The target is a glycoside hydrolase from Geobacter, possibly a single domain of it.

Target sequence: MDRNTGTGSRLTVLFVESSKNFGGQERRIVHEARLLRDAGHRPLILCPPDALLCARAHAAGLIAAGVPMRNAMHPVAIRSLCTVIRREGVDVIYSHSAKDSWLGGIASLLTGVPLVRSRELLNPIKRAVSYNLLPKRVLACSNAVREHLIASGVDPRKVYVQYPPVATARFASVADEERLKTRRDLGLNGHFPVIACVAGFRGEKRQEDLIRAMALIRCPFPTARLVLAGSGWYVANLRGFAEEAGVADLVDCPGEREDVPALLANTDVFVLPSSLEPFGMSPVEAMAAGVPVVVTRTGGLAEIVTDGVDGIQVPVGDHGAIAAAVIRICSDRQLRDRLAAAGLRRASDFDEARAIKGLLGHFNDVIARRI

Starting minibinder sequence: MSEFEEYDEDDEDAIEFDDKFMKYVKKNMKKLGESLDDESIVKFLKKELLKLDFEELYNKIMAED

This is the structural model for those sequences.
Amino acid sequence: MDRNTGTGSRLTVLFVESSKNFGGQERRIVHEARLLRDAGHRPLILCPPDALLCARAHAAGLIAAGVPMRNAMHPVAIRSLCTVIRREGVDVIYSHSAKDSWLGGIASLLTGVPLVRSRELLNPIKRAVSYNLLPKRVLACSNAVREHLIASGVDPRKVYVQYPPVATARFASVADEERLKTRRDLGLNGHFPVIACVAGFRGEKRQEDLIRAMALIRCPFPTARLVLAGSGWYVANLRGFAEEAGVADLVDCPGEREDVPALLANTDVFVLPSSLEPFGMSPVEAMAAGVPVVVTRTGGLAEIVTDGVDGIQVPVGDHGAIAAAVIRICSDRQLRDRLAAAGLRRASDFDEARAIKGLLGHFNDVIARRI
Amino acid sequence: MSEFEEYDEDDEDAIEFDDKFMKYVKKNMKKLGESLDDESIVKFLKKELLKLDFEELYNKIMAED
């Protein structure tokens, strides 16, 4: 039958996902599945029937079916996986979490179809067993995650870096009408610089360091404005830090935004001050929007941004360094333009086409090694 | 969209299963005098899957201290 890829063969890829939530991992699953389908491949998704992923995949026009996944060896789940693998001619099983890696891994053993497992987290790994035994490859979303897996006992020969796809084109091309609407909605006229951070409100994102930096930034830039787009349990703490620092009047928390490209089109400097970051989607999106970035020197951020080239790196927890970086960018037009241009070039390394080509390369490699 | 990744922790039952699986494997494979390399563990697991139903094997593994 017809093939639409440069690899020559259409692939049927079975995504097994046991989470009932819909976070960044599940957003990546839908994103990658869409890209595979658009490249002429056939993604299939199995997840719990009450999982948000199931409804979201259907809304995206993807093929998804509900299967209960009560534990790592649930008989209904394993039987359903094996049935789908055989009936649909599945070429590769793709998993992201511990439970679905056991279910998919057992199905892999029973059918001979290879498993690829992805890891997007830096939280501790108690045992490396399911990474070493079950998947043919373990894909890390960054070198930081790869090193974490290896330090936890995962065989280095199985671990490969595979950056997630970033929808860079969405951020590079924003209609002026949309930009201006967002500028009005957020009341940004008359403010300079407009500083943005797009991240969930969790302690490890450390938006308080950026809030504290505003006390210093306001001295040379009295009309400075900080937009913290996102939501989460940490919001009350962040408002308290703004009161303590005397900058509550400079800080806007508009919630989660559907118009992030338009927000970034109104942004003079983007900052992500995380203490723990496996990759860092939002700095890449800001770079794709032509916005200079300031990131902390940690995790995936340290490999996305080369200090002084395509952004500025600062130490974790150092609001003075954040302020100095922002002031530097806003005071030096040539620096600002150089960082923006280099950032734009860097962002293309993470675009959708490169990411999906890399992912397909891993799938084809494990397929080729099968008996 | 810069969707902040709300991390979904791995299912705690599945993390506990990893630990108990290794205890089960160490106990049963050492009784048989078998090595604990990855290839041998995979062979042992395949044999257990053919010998026991999945729920029975799960329960035996989770019974490890």

All structures and binding outcomes here are computed predictions, not laboratory measurements.

The first variant, F4K/E6I/D8G, alters the binder's N-terminal loop, where F4 grazes target R202 and E204, E6 grazes target G23, G24 and R202, and D8 hydrogen-bonds to target S19. It is predicted to grip the target about as firmly as the start. None of the new residues finds a lasting partner, and as the binder shifts, its salt bridge to target K99 passes from D11 to D10. The lost contacts probably contribute little, and the start remains the working design.

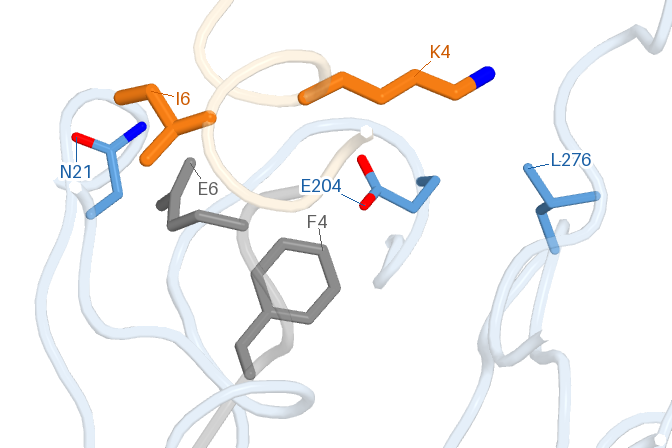
E6I and F4K near target N21, E204 and L276, with the old binder overlaid on the new pose, old side chains gray, new ones orange and target residues blue. Throughout, dashed lines are the polar contacts of just the one model drawn; the text goes by what most predictions agree on, which may be fewer bonds.

F4E puts an acid in place of the ring that brushes target R202 and E204. Introduced into the working design, it produces no net change in predicted binding. Binder E4 lies against target E256, where repulsion between like charges may cancel any benefit of contact. The replacement is not kept.

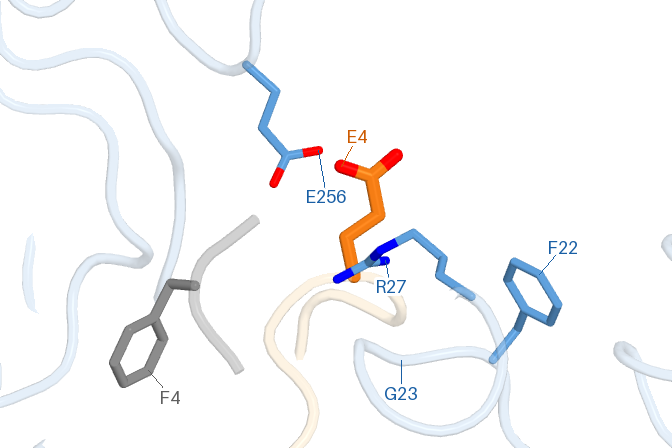
F4E with target F22, G23, R27 and E256.

F4L exchanges the same lightly engaged ring for a branched hydrophobic side chain. The model suggests that this leaves affinity about where it was. Binder L4 meets target L276, and D10 again takes over the salt bridge to target K99. A hydrophobic contact from a presumably mobile loop may be worth little, and F4 stays.

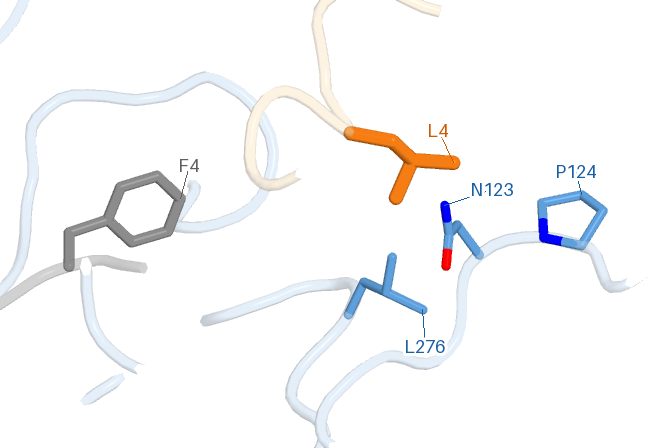
F4L with target N123, P124 and L276.

D8E lengthens the acid that hydrogen-bonds to target S19. It yields a binder expected to hold the target about as firmly as the working design. E8 has no persistent partner, while binder F4 settles against target E256. The bond to S19 appears dispensable, and the variant is set aside.

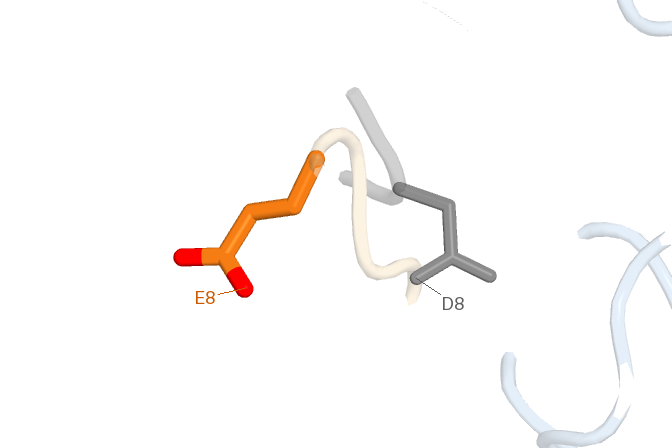
D8E, with no target residue near enough to draw.

F4Y adds a hydroxyl to the ring beside target R202 and E204. It produces no net change in computed binding and is dropped. Y4 only skims target R202, and the repositioned binder loses the salt bridge from D11 to target K99. Charged, aliphatic and aromatic residues fare alike at position 4, suggesting that it is no anchor.

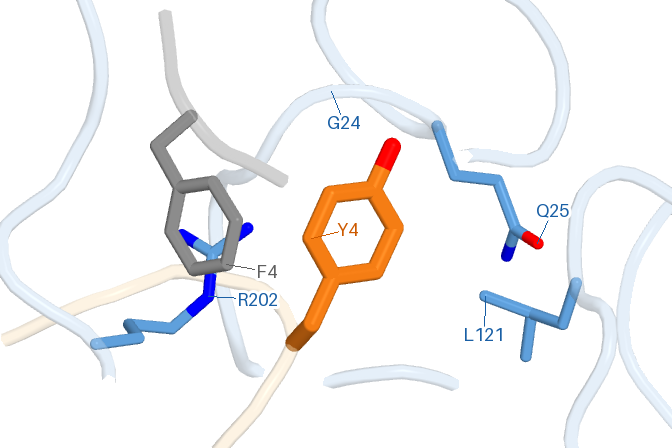
F4Y with target G24, Q25, L121 and R202.

D11E extends the acid that rests against target K99 and pairs with its charge. Modelled affinity stays about where it was. E11 reaches target S97 and A98, hydrogen-bonding to the latter's backbone, while binder D10 picks up K99 in a shifted pose. This looks like an even trade of polar contacts, and D11 is retained.

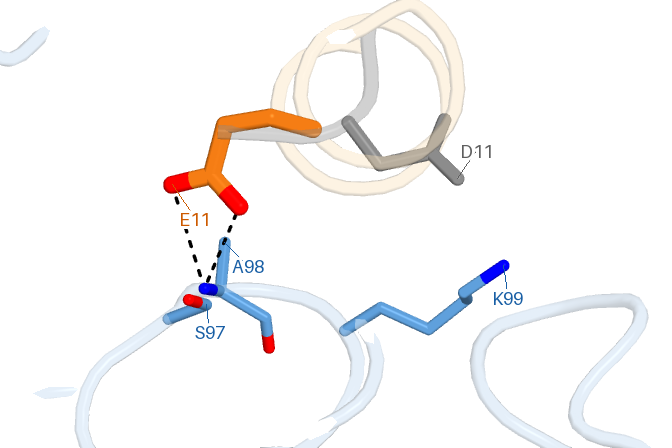
D11E with target S97, A98 and K99.

L57F, in the binder's third helix, enlarges a leucine that sits against target M73. The resulting binder is predicted to grip less firmly than the working design. F57 leaves M73 for target I78 and L110, a patch already served by binder F54. The binder moves: A14 loses target A98 and K99, D11 loses its salt bridge, and E5 approaches the like-charged target E277. A new salt bridge from binder E12 to target R117 apparently cannot compensate. The ring may be too bulky for the original fit, and L57 stays.

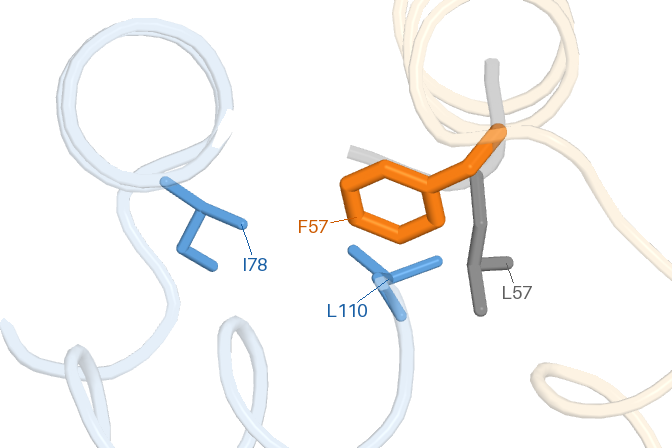
L57F with target I78 and L110.

S2T adds a methyl group near the binder's N-terminus, at a residue with no stable hold on the target. Predicted binding shows no net change. T2 just reaches target K205, and binder D10 once more replaces D11 opposite target K99. The position is probably too peripheral for so small a change to matter, and it is not adopted.

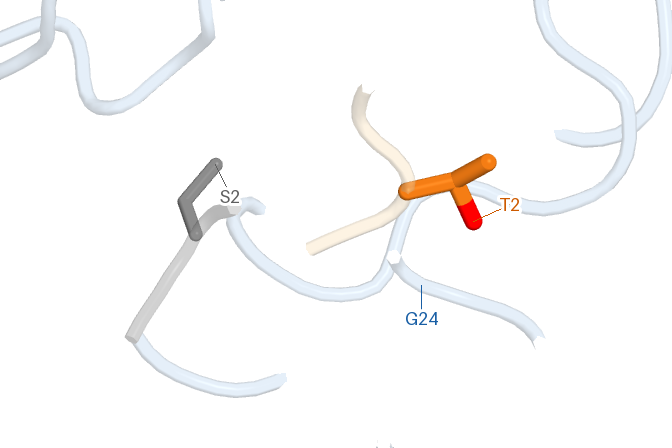
S2T with target G24.

A14I, in the first helix, enlarges an alanine lying against target A98 and K99. The model suggests that this leaves affinity higher than before. I14 keeps both partners and also reaches target W102. Isoleucine likely buries nonpolar surface that a lone methyl cannot cover. The gain comes despite a shift that breaks binder D11's salt bridge and parts binder K46 from target L109. This variant becomes the working design.

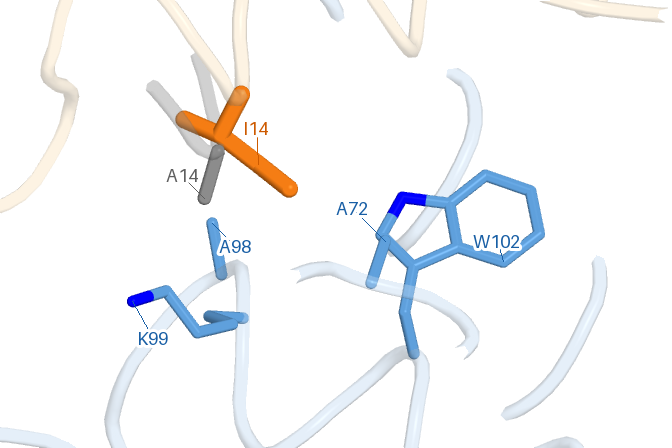
A14I with target A72, A98, K99 and W102.

D18E/L45F/F54L changes a residue in each helix. In the working design, D18 hydrogen-bonds to target W102 and leans on target R127, L45 touches target L109, and F54 covers target P75, I78 and L110. The variant is predicted to grip the target more firmly.

E18 keeps its predecessor's contacts, adds a hydrogen bond to target S130 and lies along target W102 and V129. F45 spans target W102, I106 and L109, while the smaller L54 holds target P75 and I78 but releases L110. In the adjusted pose, binder L49 also meets target L109. Fuller packing around the tryptophan is a plausible explanation, although no single replacement can be credited. All three join the working design.

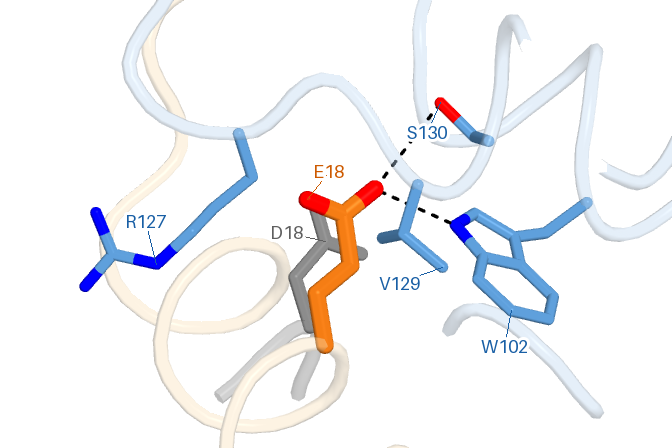
D18E with target W102, R127, V129 and S130.

D8G/D11Q/D13R removes acids from the loop and the start of the first helix. D8 now only skims target Q25, S97, A98, L121 and N123, D11 brushes target K99, and D13 has no regular partner. Together the replacements produce no net change in predicted binding. The binder shifts, with G8 and Q11 unengaged and R13 grazing target N71. These charges seem to matter little, and the working design stands.

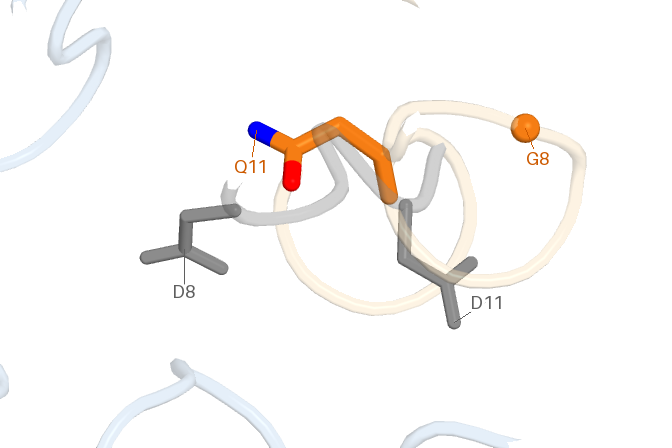
D8G and D11Q, with no target residue close enough to show.

K30R/E34L/V42T alters two binder residues with no sustained target contact, along with V42, which rests on target L133 from the second helix. The model leaves affinity about where it was. R30 and L34 remain unengaged, T42 hydrogen-bonds to the backbone of L133, and a shift returns binder K46 to target L109. The new bond may only repay the cost of taking a hydroxyl out of water. The variant is not carried forward.

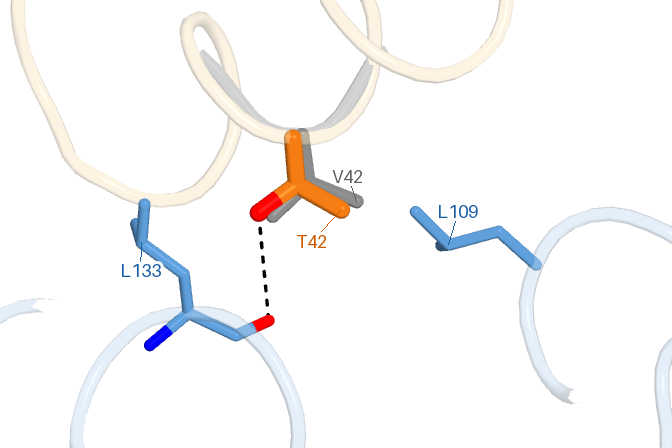
V42T with target L109 and L133.

E6I replaces a loop acid in glancing contact with target L121 and R202. It yields a binder expected to hold on about as firmly as the working design. I6 lies against target G23, but a glycine probably offers little surface to bury. E6 is retained.

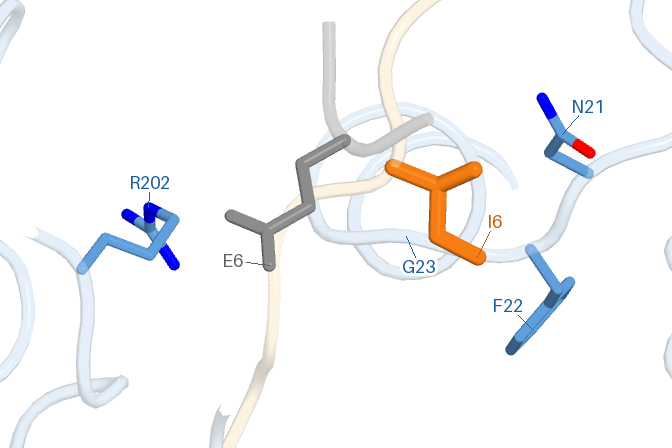
E6I with target N21, F22, G23 and R202.

E6I/D8G/D13Q removes the loosely engaged E6 and D8, both near target L121, and the partnerless D13. Introduced into the working design, it produces no net change in modelled binding. In the altered pose, I6 brushes target N123 and E204, G8 has no lasting contact, and Q13 hydrogen-bonds to the backbone of target R70. Water may satisfy that backbone equally well, and the replacements are left out.

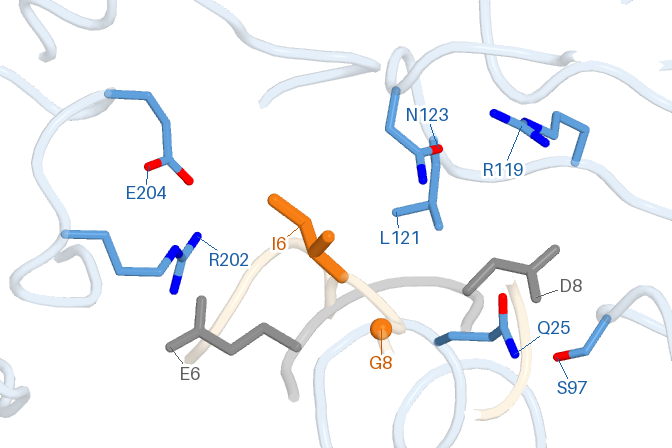
E6I and D8G with target residues including L121, N123, R202 and E204.

E5G/I15V/E18V shortens three binder side chains. In the loop, E5 grazes target N21. In the first helix, I15 rests on target K126, and E18 hydrogen-bonds to target W102 and S130 while lying against W102, R127 and V129. The model suggests that affinity stays about level.

V18 loses the hydrogen bonds but still touches target W102 and R127, V15 meets target K126 and R127, and the G5 backbone bonds to target E204. As the binder moves, its gains include a salt bridge from E12 to target K126, while F21 loses target V129 and F45 loses target W102. These changes may offset one another, and in this combination the hydrogen bonds of E18 appear dispensable. The working design is unchanged.

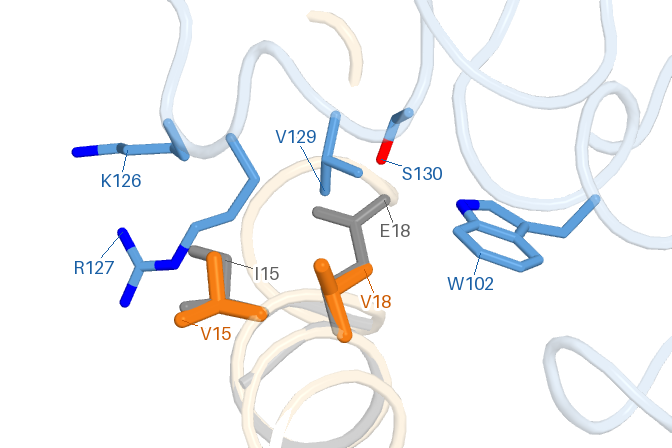
E18V and I15V with target W102, K126, R127, V129 and S130.

The best design overall carries A14I/D18E/L45F/F54L and is predicted to bind far better than the start, with a confidently modelled interface.

Final sequence: MSEFEEYDEDDEDIIEFEDKFMKYVKKNMKKLGESLDDESIVKFFKKELLKLDLEELYNKIMAED

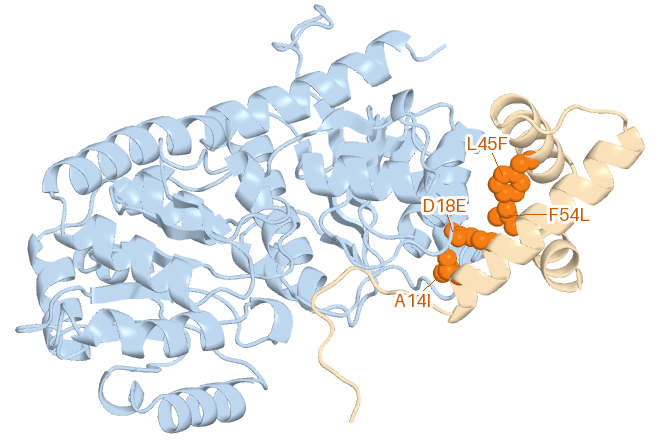
The final complex, with the target pale blue, the binder pale orange and side chains that differ from the start as orange spheres.

The predictions favor a binder whose helices cover the hydrophobic surface around target W102. In the first helix, that means a substantial nonpolar residue such as I14 against target A72, A98 and K99, with the aromatic F17 and F21 on the tryptophan. Glutamate suits binder position 18, though valine is tolerated alongside other changes, and an acid at 19 pairs with target R127.

In the second helix, the favored design places D38, I41 and V42 against target L133, with an aromatic ring at 45 and leucine at 49 over target I106 and L109. In the third, L54 meets target P75 and I78, while L57 and Y58 hold target M73. The benefit of binder E18, F45 and L54 is predicted only as a set.

The predictions argue against phenylalanine at binder position 57, so added bulk helps only where it appears to fit. They show no reward for the replacements tried in the N-terminal loop or for rearranging polar contacts at the edge of the interface.